An antibody Fv against a DUF424 family protein

A loop glutamate of the target, a DUF424 family protein, lay within reach of both the heavy and light chains of the starting antibody. The rest of the site spread over neighbouring helices and the target's C-terminal stretch.

Target: MIVKEHRHPDGKIVLAVCDSDLVGKKFEEGDKQLNLASSFYKGSEQEDLTVGDMMRNSDSVSIVGPKAIQLGLNEGIIEQESILTIAGIPYATTPLEKDI

Starting antibody: VH: EVQLVESGGGLVQPGGSLRLSCSASGFTLRNYSMHWVRQVPGKGLVWISFTAFYRNRIAYADSVRGRFIISRDNAKNTLYLEMNNLRGEDTAVYYCARGNVLLNDWGQGTLVTVSS VL: DIQLTQSPDSLAVSLGERATINCKSSQSLYTKGINYYALNWYQQRPGQPPRLLIHWASERHSGVPDRFSGSGFGTDFTLTITSLQAEDVAIYYCQQYDNGKVTFGQGTKLEIK

Modelled complex:
């Protein structure tokens, strides 16, 4: 999977995760767009185990693609009701407000 | 190495209470969803309860809702199951398991016997 | 609630032969967004806790021998064990996940004939 950490000045981490074969592509469905050619998804290849660790340690995730979404479900980062689609491509974006 | 160790099982009278512990090592409990599953000796697996690591999401099987309370202490890296108003049908080996969709890692279990 | 029914309840198979275990769900286990089925298989050897074998109907978990395979569609799922070994004597469970809630099948006991 391709992953990129986006570190904000306040110390918050937003993690972009995308299936490697989807990075660089654009998808449209009606008025909706999914732009995976954006610099937001321009990261580096990482193993699933490492990506799982990065997801759990981030403050927010943006997850795109069937394998990235499956990892998010396995890790408990997202649930099925959080999954949206554009042109058959699954994605989810969620803040991670962890319990104390 | 991921390890889960259940404890606190034992003999208790009907109507009694017991608290099970699941001590986690090799990972940070705060970052993981967890389950409790029980098994009557010689019988099948029965799911009991779930806690997500965020949004305070908790679920219970109908058979235990209102009597059992799942909780965690992230500072102690320990998952709990508080069992109240125990019945004979609650006699089982109780497992904790780490995971969400997949129950990847399991403890060895602790036996709870509810008998007069 | 989703119910899972396994068949058979028990079977005896000769060493080196094929075992087939079925699991039927009361509802479709389809995960629309990713086109996968949230149906997992576990092995429980005598005196041991359960062990994950197959996840998402057909994906073999890490460290699980190639002789274990899963398949299925909609509500009907199958665990297949080829070249049966003595160590495969166990009870096998299917499991589904729905938004924090889990259901197990009743189990299938596999013995050596």
């Amino acid at each position: 999977m391709i992953v990129k950490e986006h570190r904000h000045p306040d110390g918050k981490i937003v993690l972009a995760v995308c299936d490697s074969d989807l990075v660089g592509k654009k998808f449209e469905e009606g008025d909706k767009q999914l732009n995976l050619a954006s610099s937001f998804y321009k990261g580096s290849e990482q193993e699933d185990l490492t990506v799982g660790d990065m997801m759990r340690n981030s403050d927010s995730v943006s997850i795109v693609g069937p394998k990235a979404i499956q990892l998010g479900l396995n890790e408990g980062i997202i649930e099925q009701e959080s999954i949206l689609t554009i042109a058959g491509i699954p994605y989810a974006t969620t803040p991670l407000e962890k319990d104390i | 190495e991921v390890q889960l160790v259940e404890s606190g099982g034992g003999l208790v009278q009907p109507g009694g209470s017991l608290r099970l512990s699941c001590s986690a090592s090799g990972f940070t409990l705060r970052n993981y969803s967890m389950h409790w599953v029980r098994q009557v000796p010689g019988k099948g697996l029965v799911w009991i309860s779930f806690t997500a690591f965020y949004r305070n999401r908790i679920a219970y099987a109908d058979s235990v809702r209102g009597r059992f309370i799942i909780s965690r202490d992230n500072a102690k890296n320990t998952l709990y199951l508080e069992m109240n108003n125990l019945r004979g049908e609650d006699t089982a080996v109780y497992y904790c398991a780490r995971g969400n969709v997949l129950l990847n890692d399991w403890g060895q279990g602790t036996l709870v016997t509810v008998s007069s | 609630d989703i119910q899972l029914t396994q068949s058979p309840d028990s079977l005896a198979v000769s060493l080196g032969e094929r075992a087939t275990i079925n699991c039927k769900s009361s509802q479709s286990l389809y995960t629309k967004g990713i086109n996968y089925y949230a149906l997992n298989w576990y092995q429980q050897r005598p005196g041991q806790p359960p062990r994950l074998l197959i996840h998402w109907a057909s994906e073999r978990h890490s460290g699980v021998p190639d002789r274990f395979s899963g398949s299925g569609f909609g509500t009907d799922f199958t665990l297949t064990i080829t070249s049966l070994q003595a160590e495969d004597v166990a009870i096998y469970y299917c499991q589904q996940y729905d938004n924090g809630k889990v259901t197990f099948g009743q189990g299938t006991k596999l013995e050596i004939k």

All structures and binding effects described here were computed, and none was measured. Antibody residues are marked heavy or light and numbered sequentially along each chain; unmarked residues, such as that glutamate, E79, belong to the target.

1. Heavy R55→K + light E59→Q raised predicted affinity, and this variant became the working design. In CDR-H2, heavy K55 gave up the arginine's hydrogen bonds to T94 and D99, while in CDR-L2 light Q59 kept a hydrogen bond to Q70 but lost the salt bridge to K67. These losses do not explain the rise, though heavy Y54 also settled into new contacts with G76, I78 and E79.

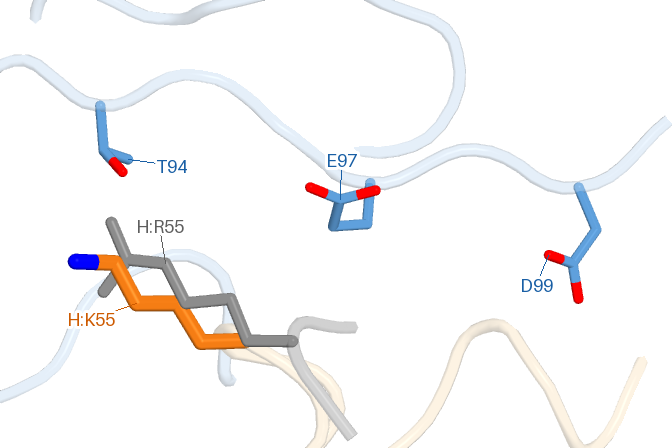
Heavy R55→K is shown near T94, E97 and D99, with the old side chain gray, the new one orange and target residues blue. Only one of the repeated predictions is pictured each time, with dashes for its possible hydrogen bonds; the text follows the consensus of the predictions, so the two can differ.

2. With heavy N100→V + light Y97→T, predicted affinity fell. The CDR-H3 valine lay against E75 and G76 but could not reproduce the asparagine's hydrogen bond to the L73 backbone. In CDR-L3, the short threonine lost the tyrosine's hold on E79 and Q80. Either loss could have been responsible.

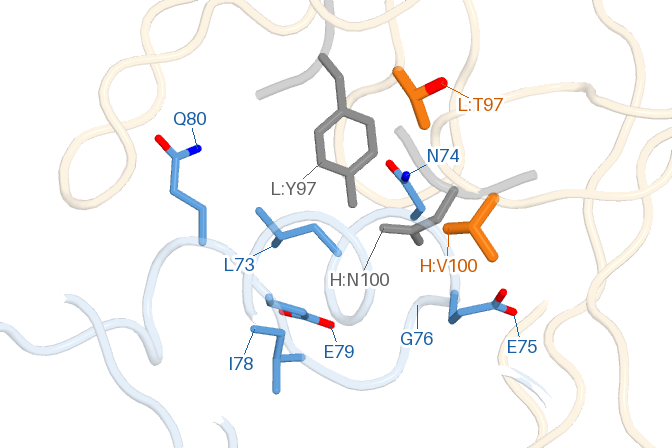
Heavy N100→V + light Y97→T appear with L73, E75, G76, E79 and Q80.

3. Heavy Y54→L + light Y97→R left predicted affinity about level, and neither was kept. The leucine exchanged the tyrosine's contacts around I78 and E79 for packing against I77, L96, E97 and K98. Light R97 formed a salt bridge with E79, plausibly making up for the hydrogen bond it replaced.

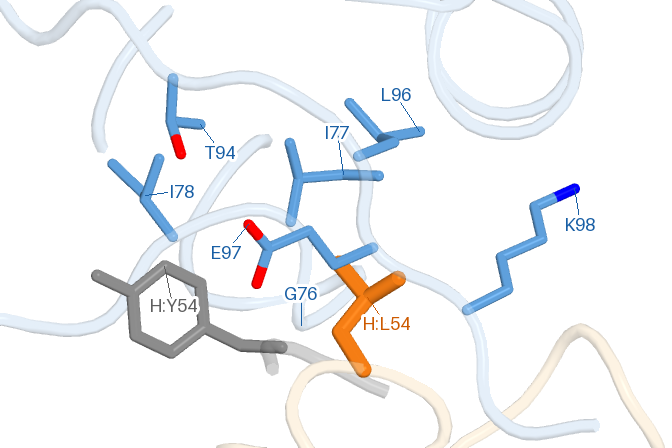
Heavy Y54→L is drawn among I77, I78, L96, E97 and K98.

4. Heavy R57→V + light G33→S made predicted affinity fall sharply. In the working design, heavy R57 of CDR-H2 formed a salt bridge with E81, which valine could not supply. The CDR-L1 serine pressed against I83, where glycine had only grazed T85, G88 and P90. Losing either the charge pair or glycine's backbone freedom may have been costly.

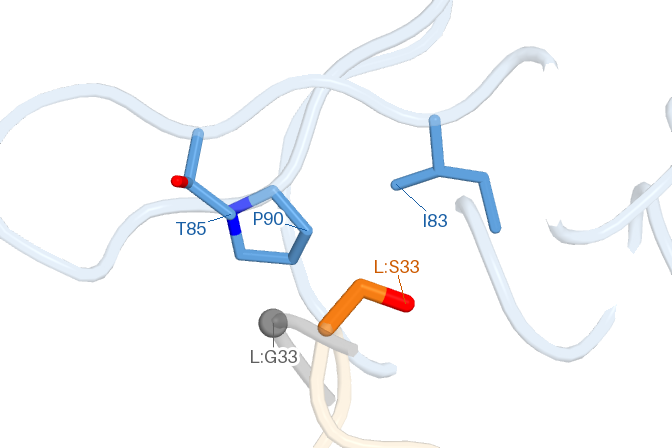
Light G33→S is shown beside I83, T85 and P90.

5. For light G33→F + light W56→Y, predicted affinity fell steeply. The phenylalanine lay against I83 and T85, and the CDR-L2 tyrosine retained tryptophan's contacts with Q70 and N74 but no longer covered L73. Less burial of that leucine, or crowding at the former glycine, could account for the fall.

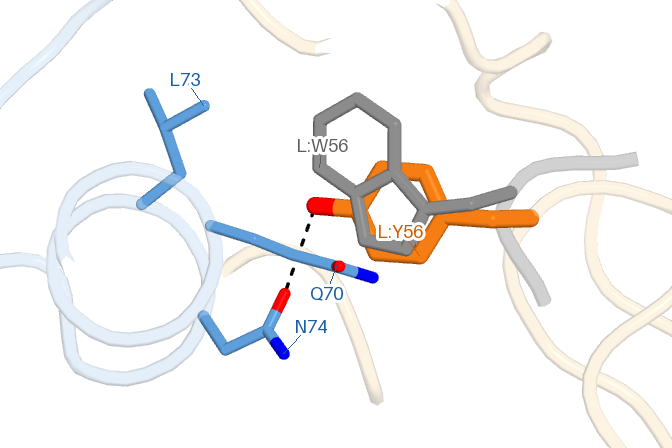
Light W56→Y appears with Q70, L73 and N74.

6. Heavy F53→L + heavy R57→K brought a large fall in predicted affinity. The leucine lost the ring's packing on I77, making a backbone hydrogen bond to E79 as the antibody shifted. Lysine preserved the positive charge but not the salt bridge to E81, suggesting that arginine's reach and shape mattered too.

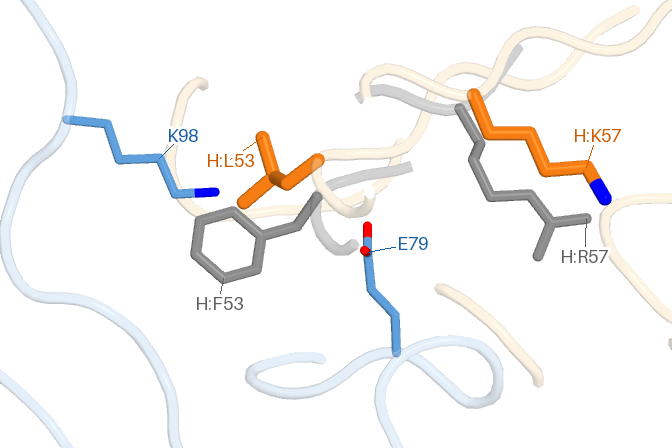
Heavy F53→L + heavy R57→K are shown near E79 and K98, with the old antibody overlaid on the new pose.

7. After heavy N31→E + heavy L102→Y, predicted affinity hardly moved, and the working design stood. The CDR-H1 glutamate rested against R56, which asparagine had only brushed, but formed no salt bridge. The CDR-H3 tyrosine packed against N74 as leucine had, so its extra bulk found no new partner.

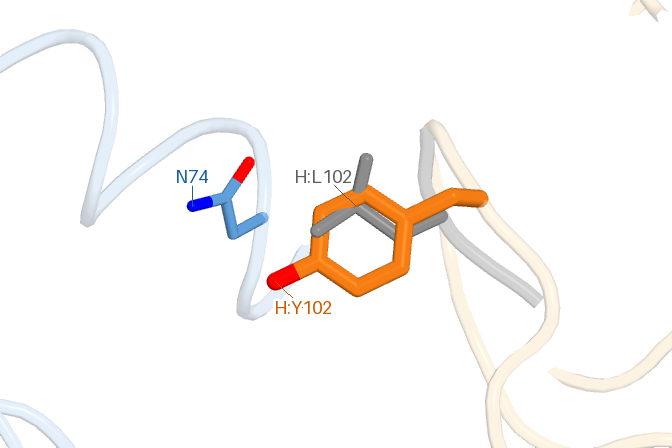
Heavy L102→Y is drawn next to N74.

8. Heavy Y54→D + light K32→R lowered predicted affinity greatly. The aspartate lost the tyrosine's contacts with G76, I78, E79 and S82, the CDR-L1 arginine lost lysine's hydrogen bond to the I83 backbone, and the antibody moved. A small anion probably suited the neighbourhood of E79 and E97 poorly, although its effect was not isolated.

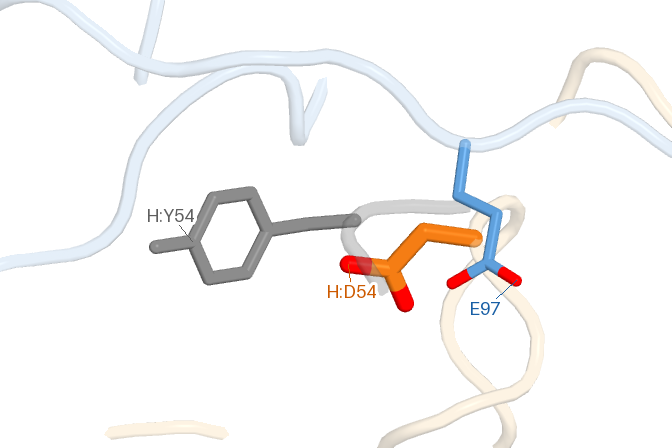
Heavy Y54→D appears near E97, with the old antibody superimposed on the new pose.

9. With light Y36→M + light Y97→D, predicted affinity fell heavily. Light Y36 had rested on P66 and Q70, and light Y97 had hydrogen-bonded to E79. The variant could not be placed reliably on the target, so repulsion between the aspartate and E79 remained only a chemical guess.

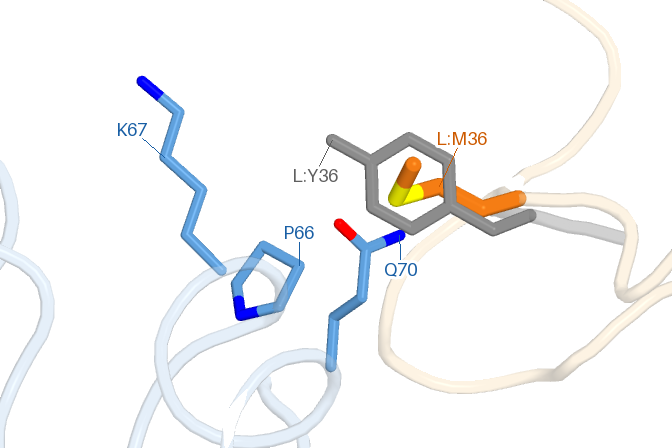
Light Y36→M is shown with P66, K67 and Q70, the variant overlaid on the earlier design's pose.

10. Heavy L102→F + light Y97→I reduced predicted affinity. The phenylalanine maintained contact with N74, whereas the isoleucine let go of E79 and Q80. Since a ring at heavy 102 had been tolerated in variant 7, the missing polar partner for E79 seemed the likelier cause.

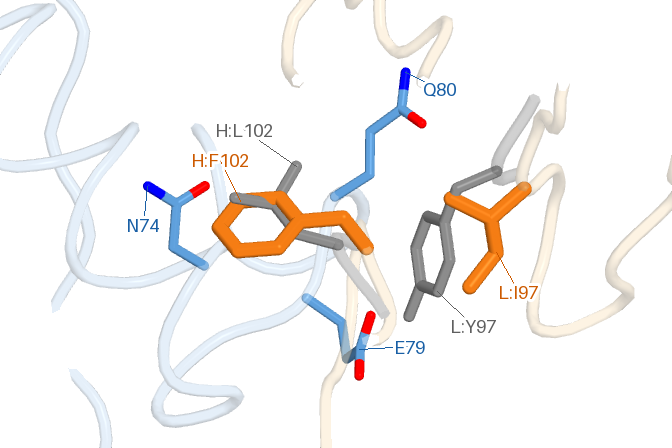
Heavy L102→F + light Y97→I appear with N74, E79 and Q80.

11. Under heavy Y32→W + light W56→D, predicted affinity fell. Heavy W32 lay against R56 as the tyrosine had. Light D56 hydrogen-bonded to Q70 and N74 but lost L73, and the antibody changed position. As in variant 5, polar contacts along this helix may not have compensated for a broad ring over the leucine.

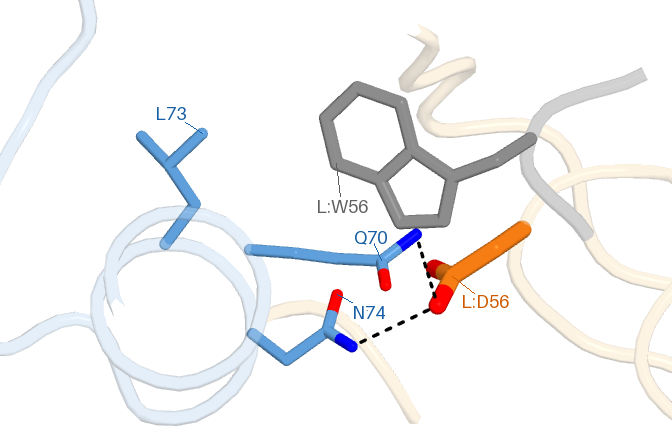
Light W56→D is drawn beside Q70, L73 and N74.

12. Heavy N56→G + light N99→E produced no clear change in predicted affinity and were set aside. Heavy N56 had only skimmed E97, so glycine sacrificed little. In CDR-L3, light E99 lost a backbone hydrogen bond to Q80 and approached the like-charged E79, a cost perhaps offset by a new salt bridge between heavy K55 and E81.

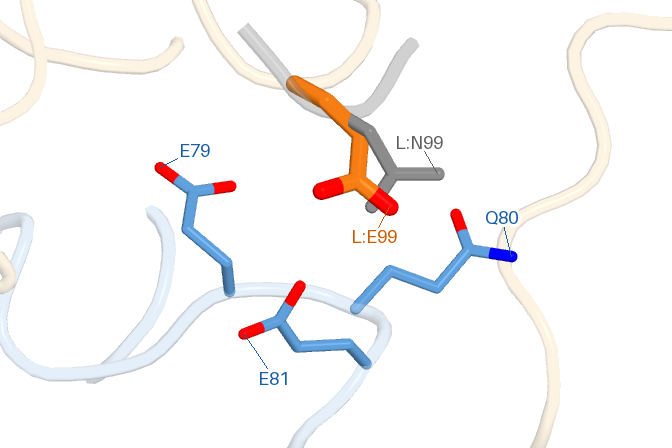
Light N99→E is shown with E79, Q80 and E81.

13. With heavy Y54→H + light A38→Q, predicted affinity rose, and both entered the working design. The histidine left the tyrosine's place by I78 and E79, hydrogen-bonding to the backbones of G76, I77 and E97 and nestling against I77, L96, E97 and K98. Light Q38 made no lasting contact, where alanine had grazed Q80. The contacts pointed to the compact polar ring, though an indirect contribution from glutamine remained possible.

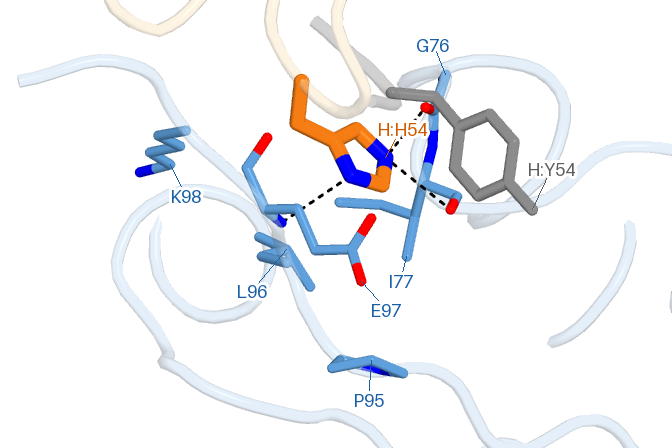
Heavy Y54→H appears among G76, I77, L96, E97 and K98, with the old antibody overlaid on the new pose.

14. Heavy R57→H + light I34→E sent predicted affinity far down. Heavy R57 had by then returned to its starting salt bridge with E79, and light I34 of CDR-L1 covered P66, I69, Q70 and P90. No dependable arrangement emerged for the variant. Presumably the mostly neutral histidine paired poorly with E79, or the glutamate was unsuited to that largely nonpolar patch.

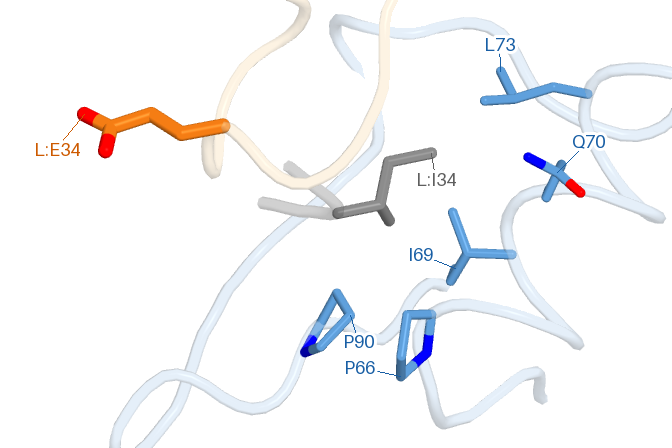
Light I34→E is shown with P66, I69, Q70 and P90, the variant superimposed on the earlier design's pose.

15. Following heavy R30→H + light T31→L, predicted affinity held roughly steady, and neither was retained. The CDR-H1 histidine lay against K98 and D99, which arginine had scarcely reached, and hydrogen-bonded to the D99 backbone. The CDR-L1 leucine met Q80 as threonine had. Heavy K55 lost a hydrogen bond to the P95 backbone, possibly cancelling any gain.

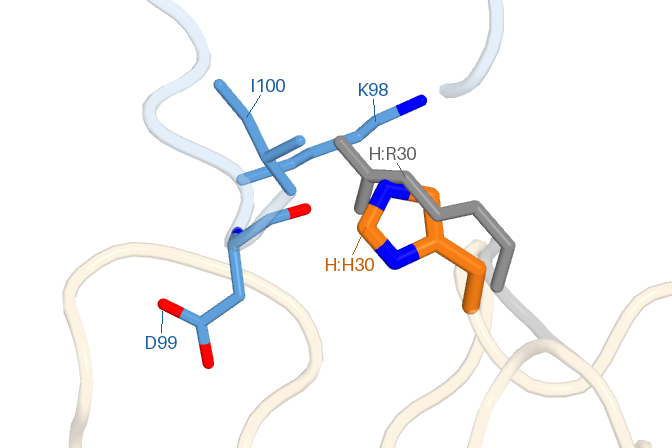
Heavy R30→H is drawn near K98, D99 and I100.

16. Heavy N31→L + light Y36→L lifted predicted affinity and were carried into the working design. Heavy L31 traded a hydrogen bond to K98 for packing against R56, while light L36 preserved the Q70 contact with a smaller side chain. Leucine may have suited the hydrocarbon stem of R56 better than glutamate did in variant 7, but neither replacement was tested alone.

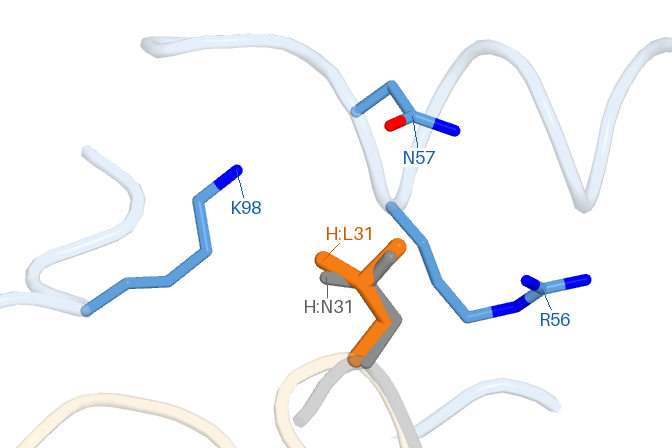
Heavy N31→L appears with R56, N57 and K98.

17. For heavy F53→W + light N99→E, predicted affinity fell. The tryptophan kept R56 and I77 but exchanged G76 and K98 for L96 and a hydrogen bond to the E75 backbone. Light E99 brought negative charge close to E81, and heavy K55 lost its salt bridge to E97. Unlike in variant 12, no new charge pair appeared to offset the likely repulsion, and the larger ring may also have contributed.

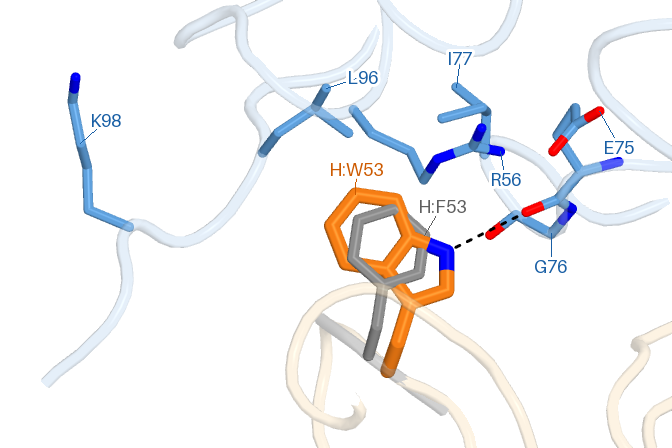
Heavy F53→W is shown among R56, E75, G76, I77, L96 and K98.

The best design overall was variant 16, with predicted affinity far above that of the starting antibody. It carried heavy N31→L + heavy Y54→H + heavy R55→K + light Y36→L + light A38→Q + light E59→Q.

Final antibody: VH: EVQLVESGGGLVQPGGSLRLSCSASGFTLRLYSMHWVRQVPGKGLVWISFTAFHKNRIAYADSVRGRFIISRDNAKNTLYLEMNNLRGEDTAVYYCARGNVLLNDWGQGTLVTVSS VL: DIQLTQSPDSLAVSLGERATINCKSSQSLYTKGINLYQLNWYQQRPGQPPRLLIHWASQRHSGVPDRFSGSGFGTDFTLTITSLQAEDVAIYYCQQYDNGKVTFGQGTKLEIK

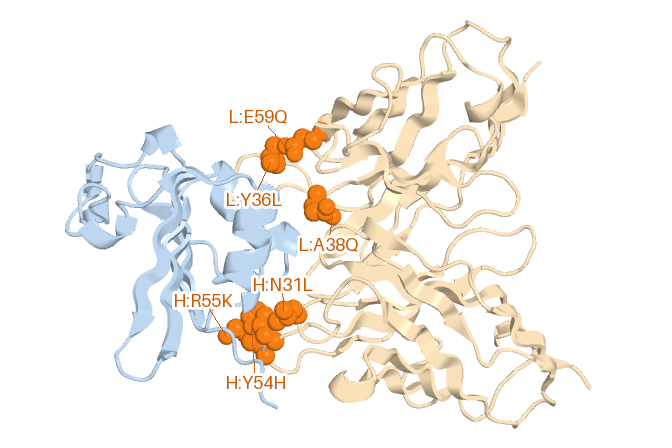
The final complex is shown with the target pale blue, the antibody pale orange and side chains that differ from the start as orange spheres.

Because replacements came in pairs, the preferences at single positions are inferences. Around the acidic E79 and E81, the predictions favored arginine at heavy 57 and a long hydrogen-bond donor at light 97, where tyrosine was kept and arginine tolerated. Between G76, I77 and the C-terminal stretch, they favored phenylalanine at heavy 53 and histidine at heavy 54, which combined packing with hydrogen bonds to the target backbone, while lysine at heavy 55 paired with E97. Along the helices, they favored nonpolar cover: light W56 over L73, light I34 on P66 and I69, light L36 against Q70, and heavy L31 beside heavy Y32 on R56.

The same predictions argued against acidic side chains at heavy 54 or light 34, 56 and 97, against short side chains at light 97, and against giving up heavy R57 or light G33.